# Side-chain changes in a minibinder against a DUF7253 protein

The binder covered a patch of its target, a DUF7253 domain-containing protein, where loops meet strand and helix. A tryptophan, two methionines and two prolines offered nonpolar surface there, among several acidic side chains.

Target sequence: MAKFWGKFGFVETAETVPGVWTDVETERDYTGDLLRNSARWEAEDKTNGDIVVNNHISVVMDDWISDPEHLSALRWVKFGNAHTKWAVTSVTMDWPRVTINLGGEYKR

Starting binder, 89 residues: DDDDDDEEIERLLDNAARVLRSLQNYLDNPQVVEMLRNMQSYLRSLLRRVRGNERLRRRIIRLLRQIQNMLYQARRRRRRRRRRRRRRQ

Co-folded model of the target and the binder:
Amino acid sequence: MAKFWGKFGFVETAETVPGVWTDVETERDYTGDLLRNSARWEAEDKTNGDIVVNNHISVVMDDWISDPEHLSALRWVKFGNAHTKWAVTSVTMDWPRVTINLGGEYKR
Amino acid sequence: DDDDDDEEIERLLDNAARVLRSLQNYLDNPQVVEMLRNMQSYLRSLLRRVRGNERLRRRIIRLLRQIQNMLYQARRRRRRRRRRRRRRQ
């Protein structure tokens, strides 16, 4: 039984002043379940030289992530206190849970 | 503490209501339709587990009715978009 705890990163573009658009980042702590089957990431890591994390994270929706606009803004996941941002490749809404699929390292 | 299950269910229903309100703007999205169906199934199962609380049961039934209406509207929006594209001739 594998547990997840870490941070989800959300990025939304907002007009902070008239005519100026900036990316607003929000990080929030989440806990949940981590699926440890990552056989595909090992093959890709070996072949391409890129590091890819193909993990599945399941969390219970809170007030923030239950909003489809916030969920669509989800861009990265950090494990524990690590600083590495792992890119979110897809999200599945299975209320009251959300499943998040990760890929390679997040690039701005 | 005495009614922890009922309080947890209340919070879940509050969450469902907020989610449904937000989903009204995304009825063209197939993933949203899939989530509405999942919510419907979950709430039907929950209805059986709260037999002794009529207020919660009525609230669940209201949410199920709202989901049914939203699924109907999602089908209508898809049909209207297809008709508009074909009328471009």

All structures and outcomes here were computed, and none has been tested in the laboratory.

The patch comprised two stretches of the target, Val60 to Glu69 and Met93 to Pro96, which the binder faced with two helices. Each variant was made from the best design so far, called the reference, and compared with it.

## Leu12Ile

In the binder's first helix, Leu12 rested against the target's loop residues Trp95 and Pro96. With isoleucine there, the design ranked worse and was set aside. No reliable bound arrangement emerged. Isoleucine has the same volume as leucine but branches closer to the backbone, so shape may have mattered here.

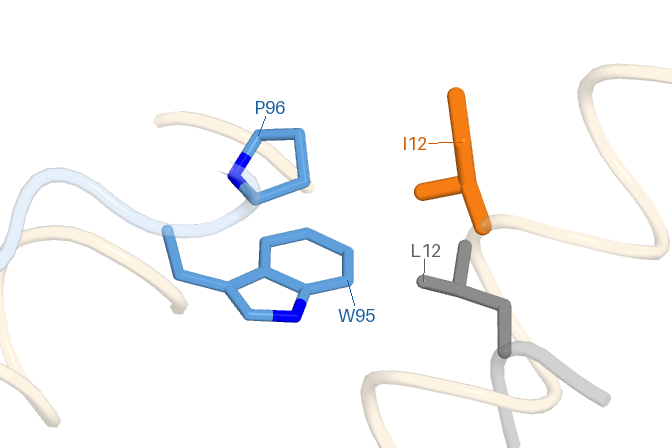
Leu12Ile beside target Trp95 and Pro96, with the old side chain in gray, the new one in orange and target residues in blue. The close-ups each come from a single predicted structure, whose polar contacts are dashed; a bond that most other predictions lack is treated as absent in the text.

## Met39His

Met39, in the binder's second helix, also lay against target Trp95. The predicted effect of histidine was negative, so methionine stayed. The variant could not be placed on the target with confidence. A rigid, polar ring was probably a poor substitute for a flexible, nonpolar chain.

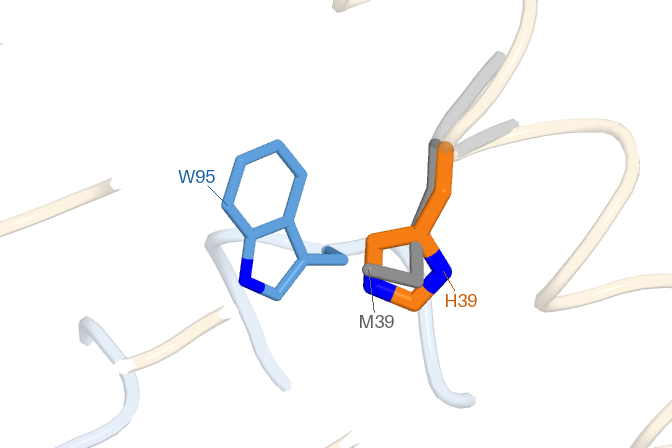
Met39His near target Trp95, with the variant laid onto the reference's pose.

## Asn15Lys

Asn15 of the first helix formed a hydrogen bond with target Trp95. Changing it to lysine was predicted to impair binding, and the change was dropped. The binder's position became uncertain, perhaps because a long, charged side chain could not reproduce the short amide's bonding geometry.

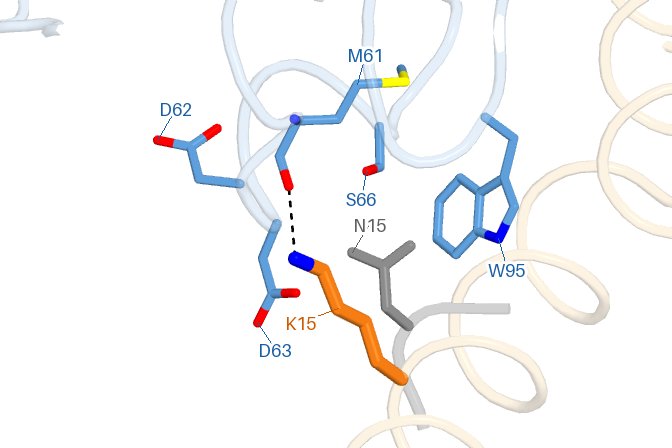
Asn15Lys with target Met61, Asp62, Asp63, Ser66 and Trp95.

## Tyr42Val

On the second helix, Tyr42 touched both Trp95 and Pro96 of the target. The valine variant ranked about the same, leaving the reference in place. Valine still reached Trp95 but no longer Pro96, which suggested that the aromatic ring was dispensable.

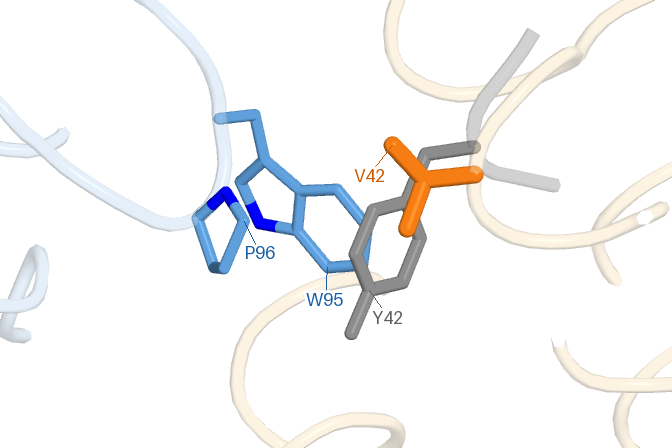
Tyr42Val next to target Trp95 and Pro96.

## Arg18Ile

Arg18, in the first helix, made a salt bridge with target Asp63. Substituting isoleucine had little predicted effect and was not adopted. Isoleucine lay against Asp63 with no charge to pair with it. The bridge may have been worth little, as is common when water competes for both partners.

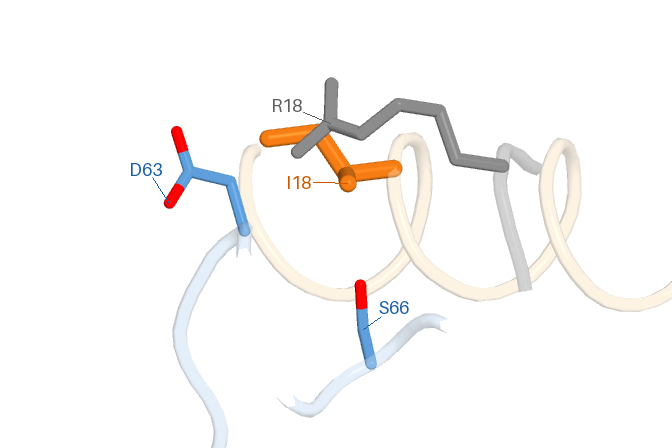
Arg18Ile with target Asp63 and Ser66.

## Gln31Met

Gln31 sat in the second helix without a consistent contact on the target. Methionine left the ranking essentially unchanged, and glutamine remained. The new side chain found no lasting partner either, so its nonpolar surface presumably went unused.

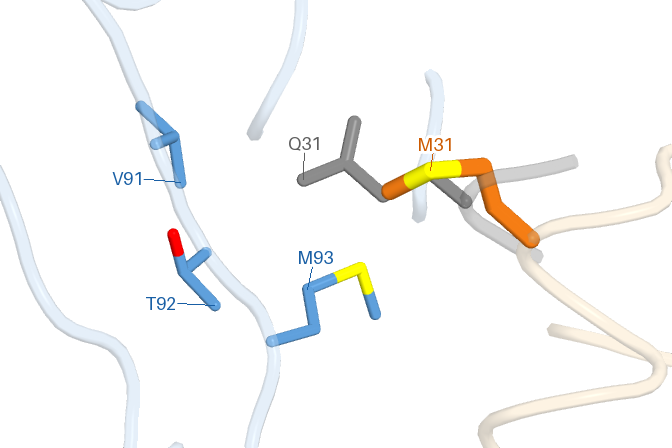
Gln31Met shown with target Val91, Thr92 and Met93.

## Val19Ile

Val19 of the first helix touched target Ser66. The isoleucine variant was expected to be a stronger binder and became the reference. Ile19 kept that contact and also reached target Met61 and Asp62, so its extra carbon probably filled spare room. Elsewhere, binder Asn38 gained packing against target Asp94, while binder Met35 lost contact with target Trp95.

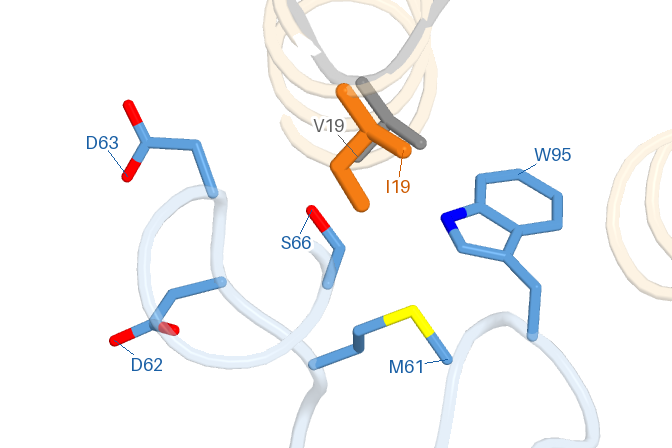
Val19Ile among target Met61, Asp62, Asp63, Ser66 and Trp95, with the old binder laid onto the new pose.

## Met39Tyr

In the reference that now carried Ile19, binder Met39 still leaned on target Trp95. Tyrosine ranked far worse and was rejected. As with histidine, there was no dependable model of the complex. Both results suggested that the space beside Trp95 suited a pliable chain better than a ring with a polar group.

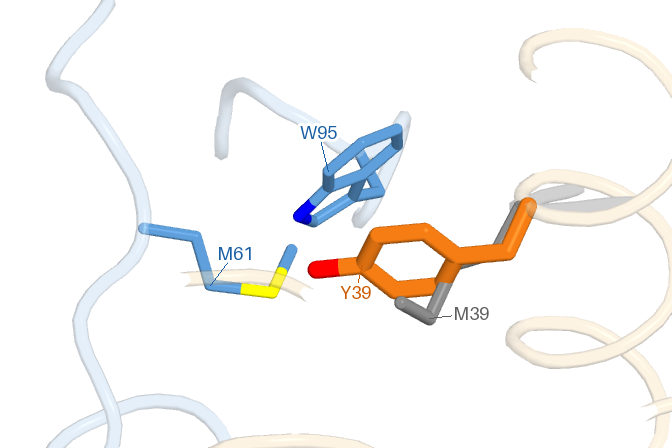
Met39Tyr near target Met61 and Trp95, with the variant superimposed on the reference's pose.

## Asn15Asp

Binder Asn15 now hydrogen-bonded to the backbone of target Met61 as well as to Trp95. For aspartate, the predicted effect was strongly negative, and asparagine was retained. The binding mode was left unresolved. Aspartate matches asparagine in size but lacks its hydrogen-bond donor and brings negative charge to an acidic patch. Since lysine also fared poorly, the neutral amide itself seemed important.

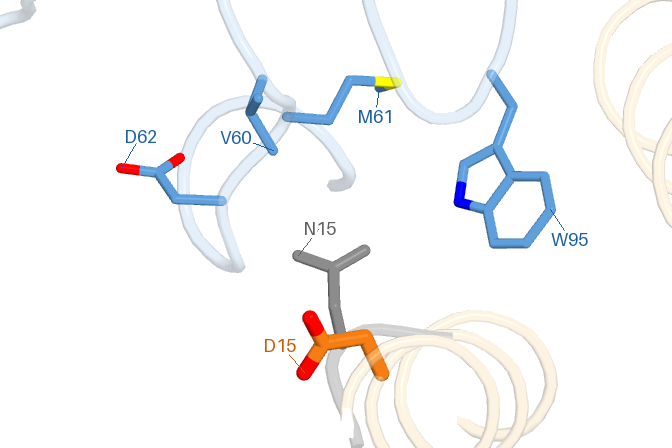
Asn15Asp with target Val60, Met61, Asp62 and Trp95.

## Leu12Val

This change shortened binder Leu12, which contacted target Trp95 and Pro96. The variant was expected to be a much weaker binder and was discarded. It had no trustworthy placement on the target. Valine shares isoleucine's early branching, is less favorable in a helix than leucine, and may also have lacked the reach.

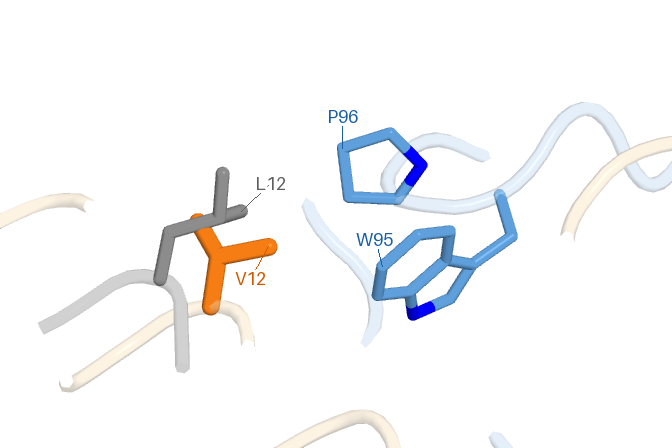
Leu12Val beside target Trp95 and Pro96.

## Leu12Phe

The same leucine, lying against target Trp95 and Pro96, was next enlarged to phenylalanine. This design ranked far worse, so Leu12 stayed. Again the complex could not be modelled confidently. Smaller, equal-sized and larger nonpolar residues had all lost ground, pointing to a preference for leucine's particular shape.

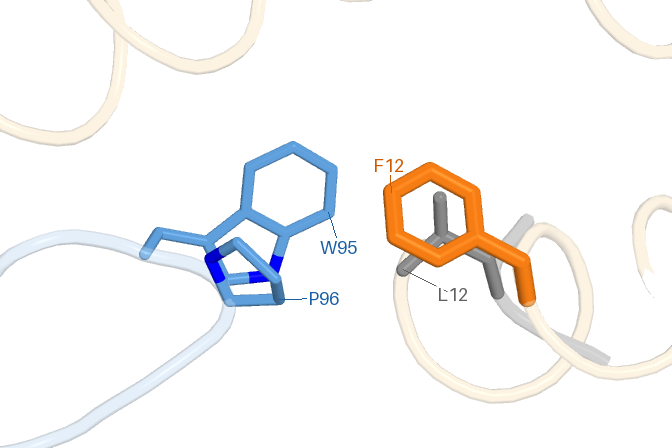
Leu12Phe beside target Trp95 and Pro96.

## Asn38Asp

From the second helix, Asn38 nestled against target Asp94 and Trp95 and hydrogen-bonded to the Trp95 backbone. Aspartate was predicted to impair binding severely and was not kept. No clear bound position was found. Repulsion from Asp94 and loss of the amide's donor group were both plausible causes.

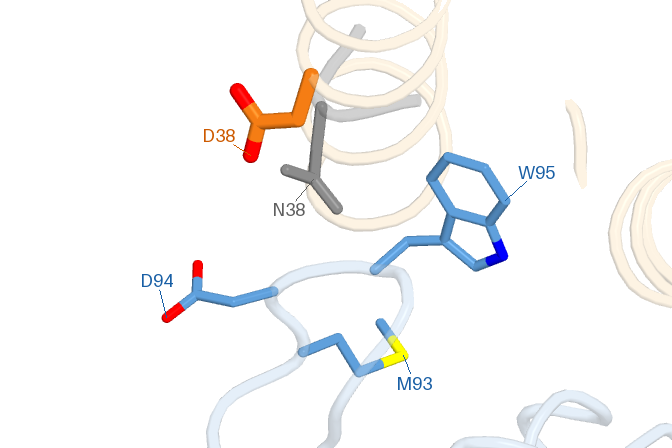
Asn38Asp with target Met93, Asp94 and Trp95.

## Ser22Ala

Ser22, in the first helix, only grazed target Asp63 and Ser66. Removing its hydroxyl to give alanine had a negative predicted effect, and serine was retained. Alanine brushed the same two residues, so the contacts did not explain the result.

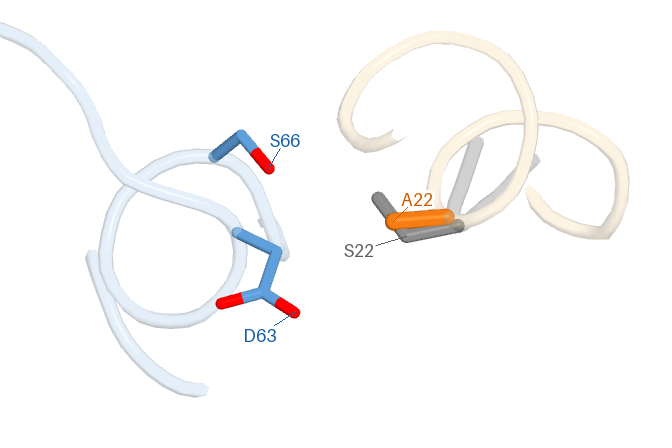
Ser22Ala near target Asp63 and Ser66.

## Arg18Lys

In this reference, binder Arg18 made only marginal contact with target Asp63. Lysine, which preserves the charge, ranked worse and was dropped. It met Asp63 just as lightly, but binder Asn15 lost its hydrogen bond to the target's Met61 backbone. Because uncharged isoleucine had been tolerated in the starting design, this indirect loss seemed a likelier cause than charge pairing.

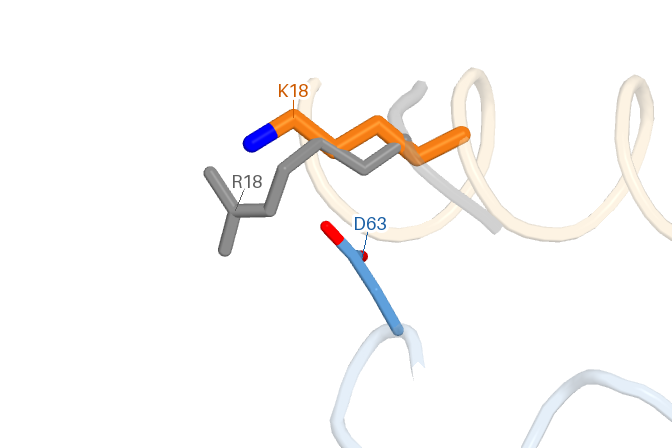
Arg18Lys with target Asp63.

## Asn38Gln

Glutamine lengthened binder Asn38, the amide that touched target Asp94 and Trp95 and bonded to the latter's backbone. A weaker binder was predicted, and the reference stood. Gln38 merely skimmed target Met93, Asp94 and Trp95, without the backbone bond, although binder Ser22 gained a hydrogen bond to target Ser66. Taken with the aspartate result, this suggested that the position needed both an amide and a short reach.

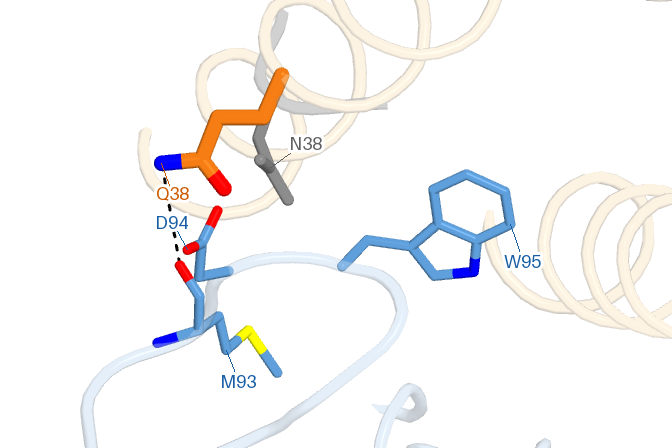
Asn38Gln with target Met93, Asp94 and Trp95.

## Met35Leu

Met35 of the second helix contacted target Met61, Ser66 and Met93. With leucine, the design ranked far better and became the reference. Leu35 rested on Met61 alone, so its contacts did not account for the gain. A more compact, less flexible side chain may have let the helices settle more favorably on the target.

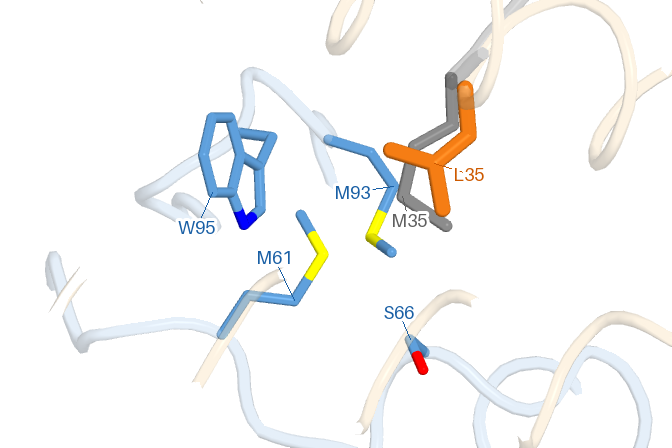
Met35Leu with target Met61, Ser66, Met93 and Trp95.

## The final design

The best design carried Val19Ile and Met35Leu. It ranked far better than the start, and its interface was predicted with confidence.

Final sequence: DDDDDDEEIERLLDNAARILRSLQNYLDNPQVVELLRNMQSYLRSLLRRVRGNERLRRRIIRLLRQIQNMLYQARRRRRRRRRRRRRRQ

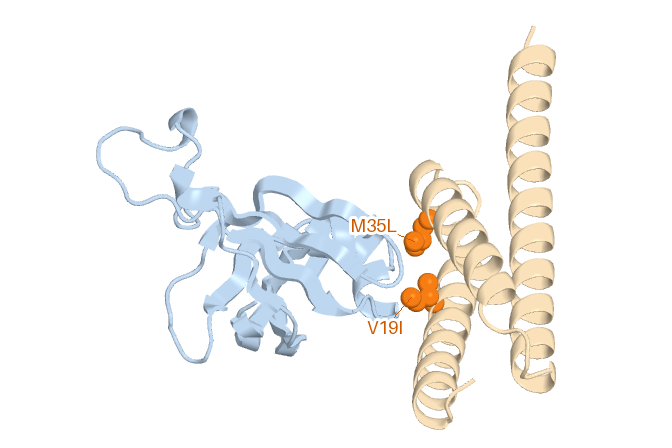
The whole final complex, with the target in pale blue, the binder in pale orange and the side chains from Val19Ile and Met35Leu as orange spheres.

## What this target wants from a binder

The predictions favored a nonpolar cradle for target Trp95, formed by binder Leu12, Ala16, Met39, Tyr42 and Leu43. Position 12 did best with leucine and position 39 with methionine, whereas position 42 tolerated valine. Beside this cradle, they favored short, neutral amides: binder Asn15 hydrogen-bonded to target Trp95 and the Met61 backbone, and binder Asn38 to target Asp94 and the Trp95 backbone.

Against target Met61, the preferred side chains were branched and nonpolar, with isoleucine at binder position 19 and leucine at 35. Serine was favored over alanine at 22, and in the final design it hydrogen-bonded to target Ser66. Binder Tyr26 and Val32 covered target Pro68, but like Ala16 and Leu43 they were never varied.

The predictions argued against early branching or an aromatic ring at binder position 12, histidine or tyrosine at 39, either charge at 15, an acid or longer amide at 38, and lysine at 18. Although the patch was acidic, fit and hydrogen-bond geometry appeared to count for more than positive charge.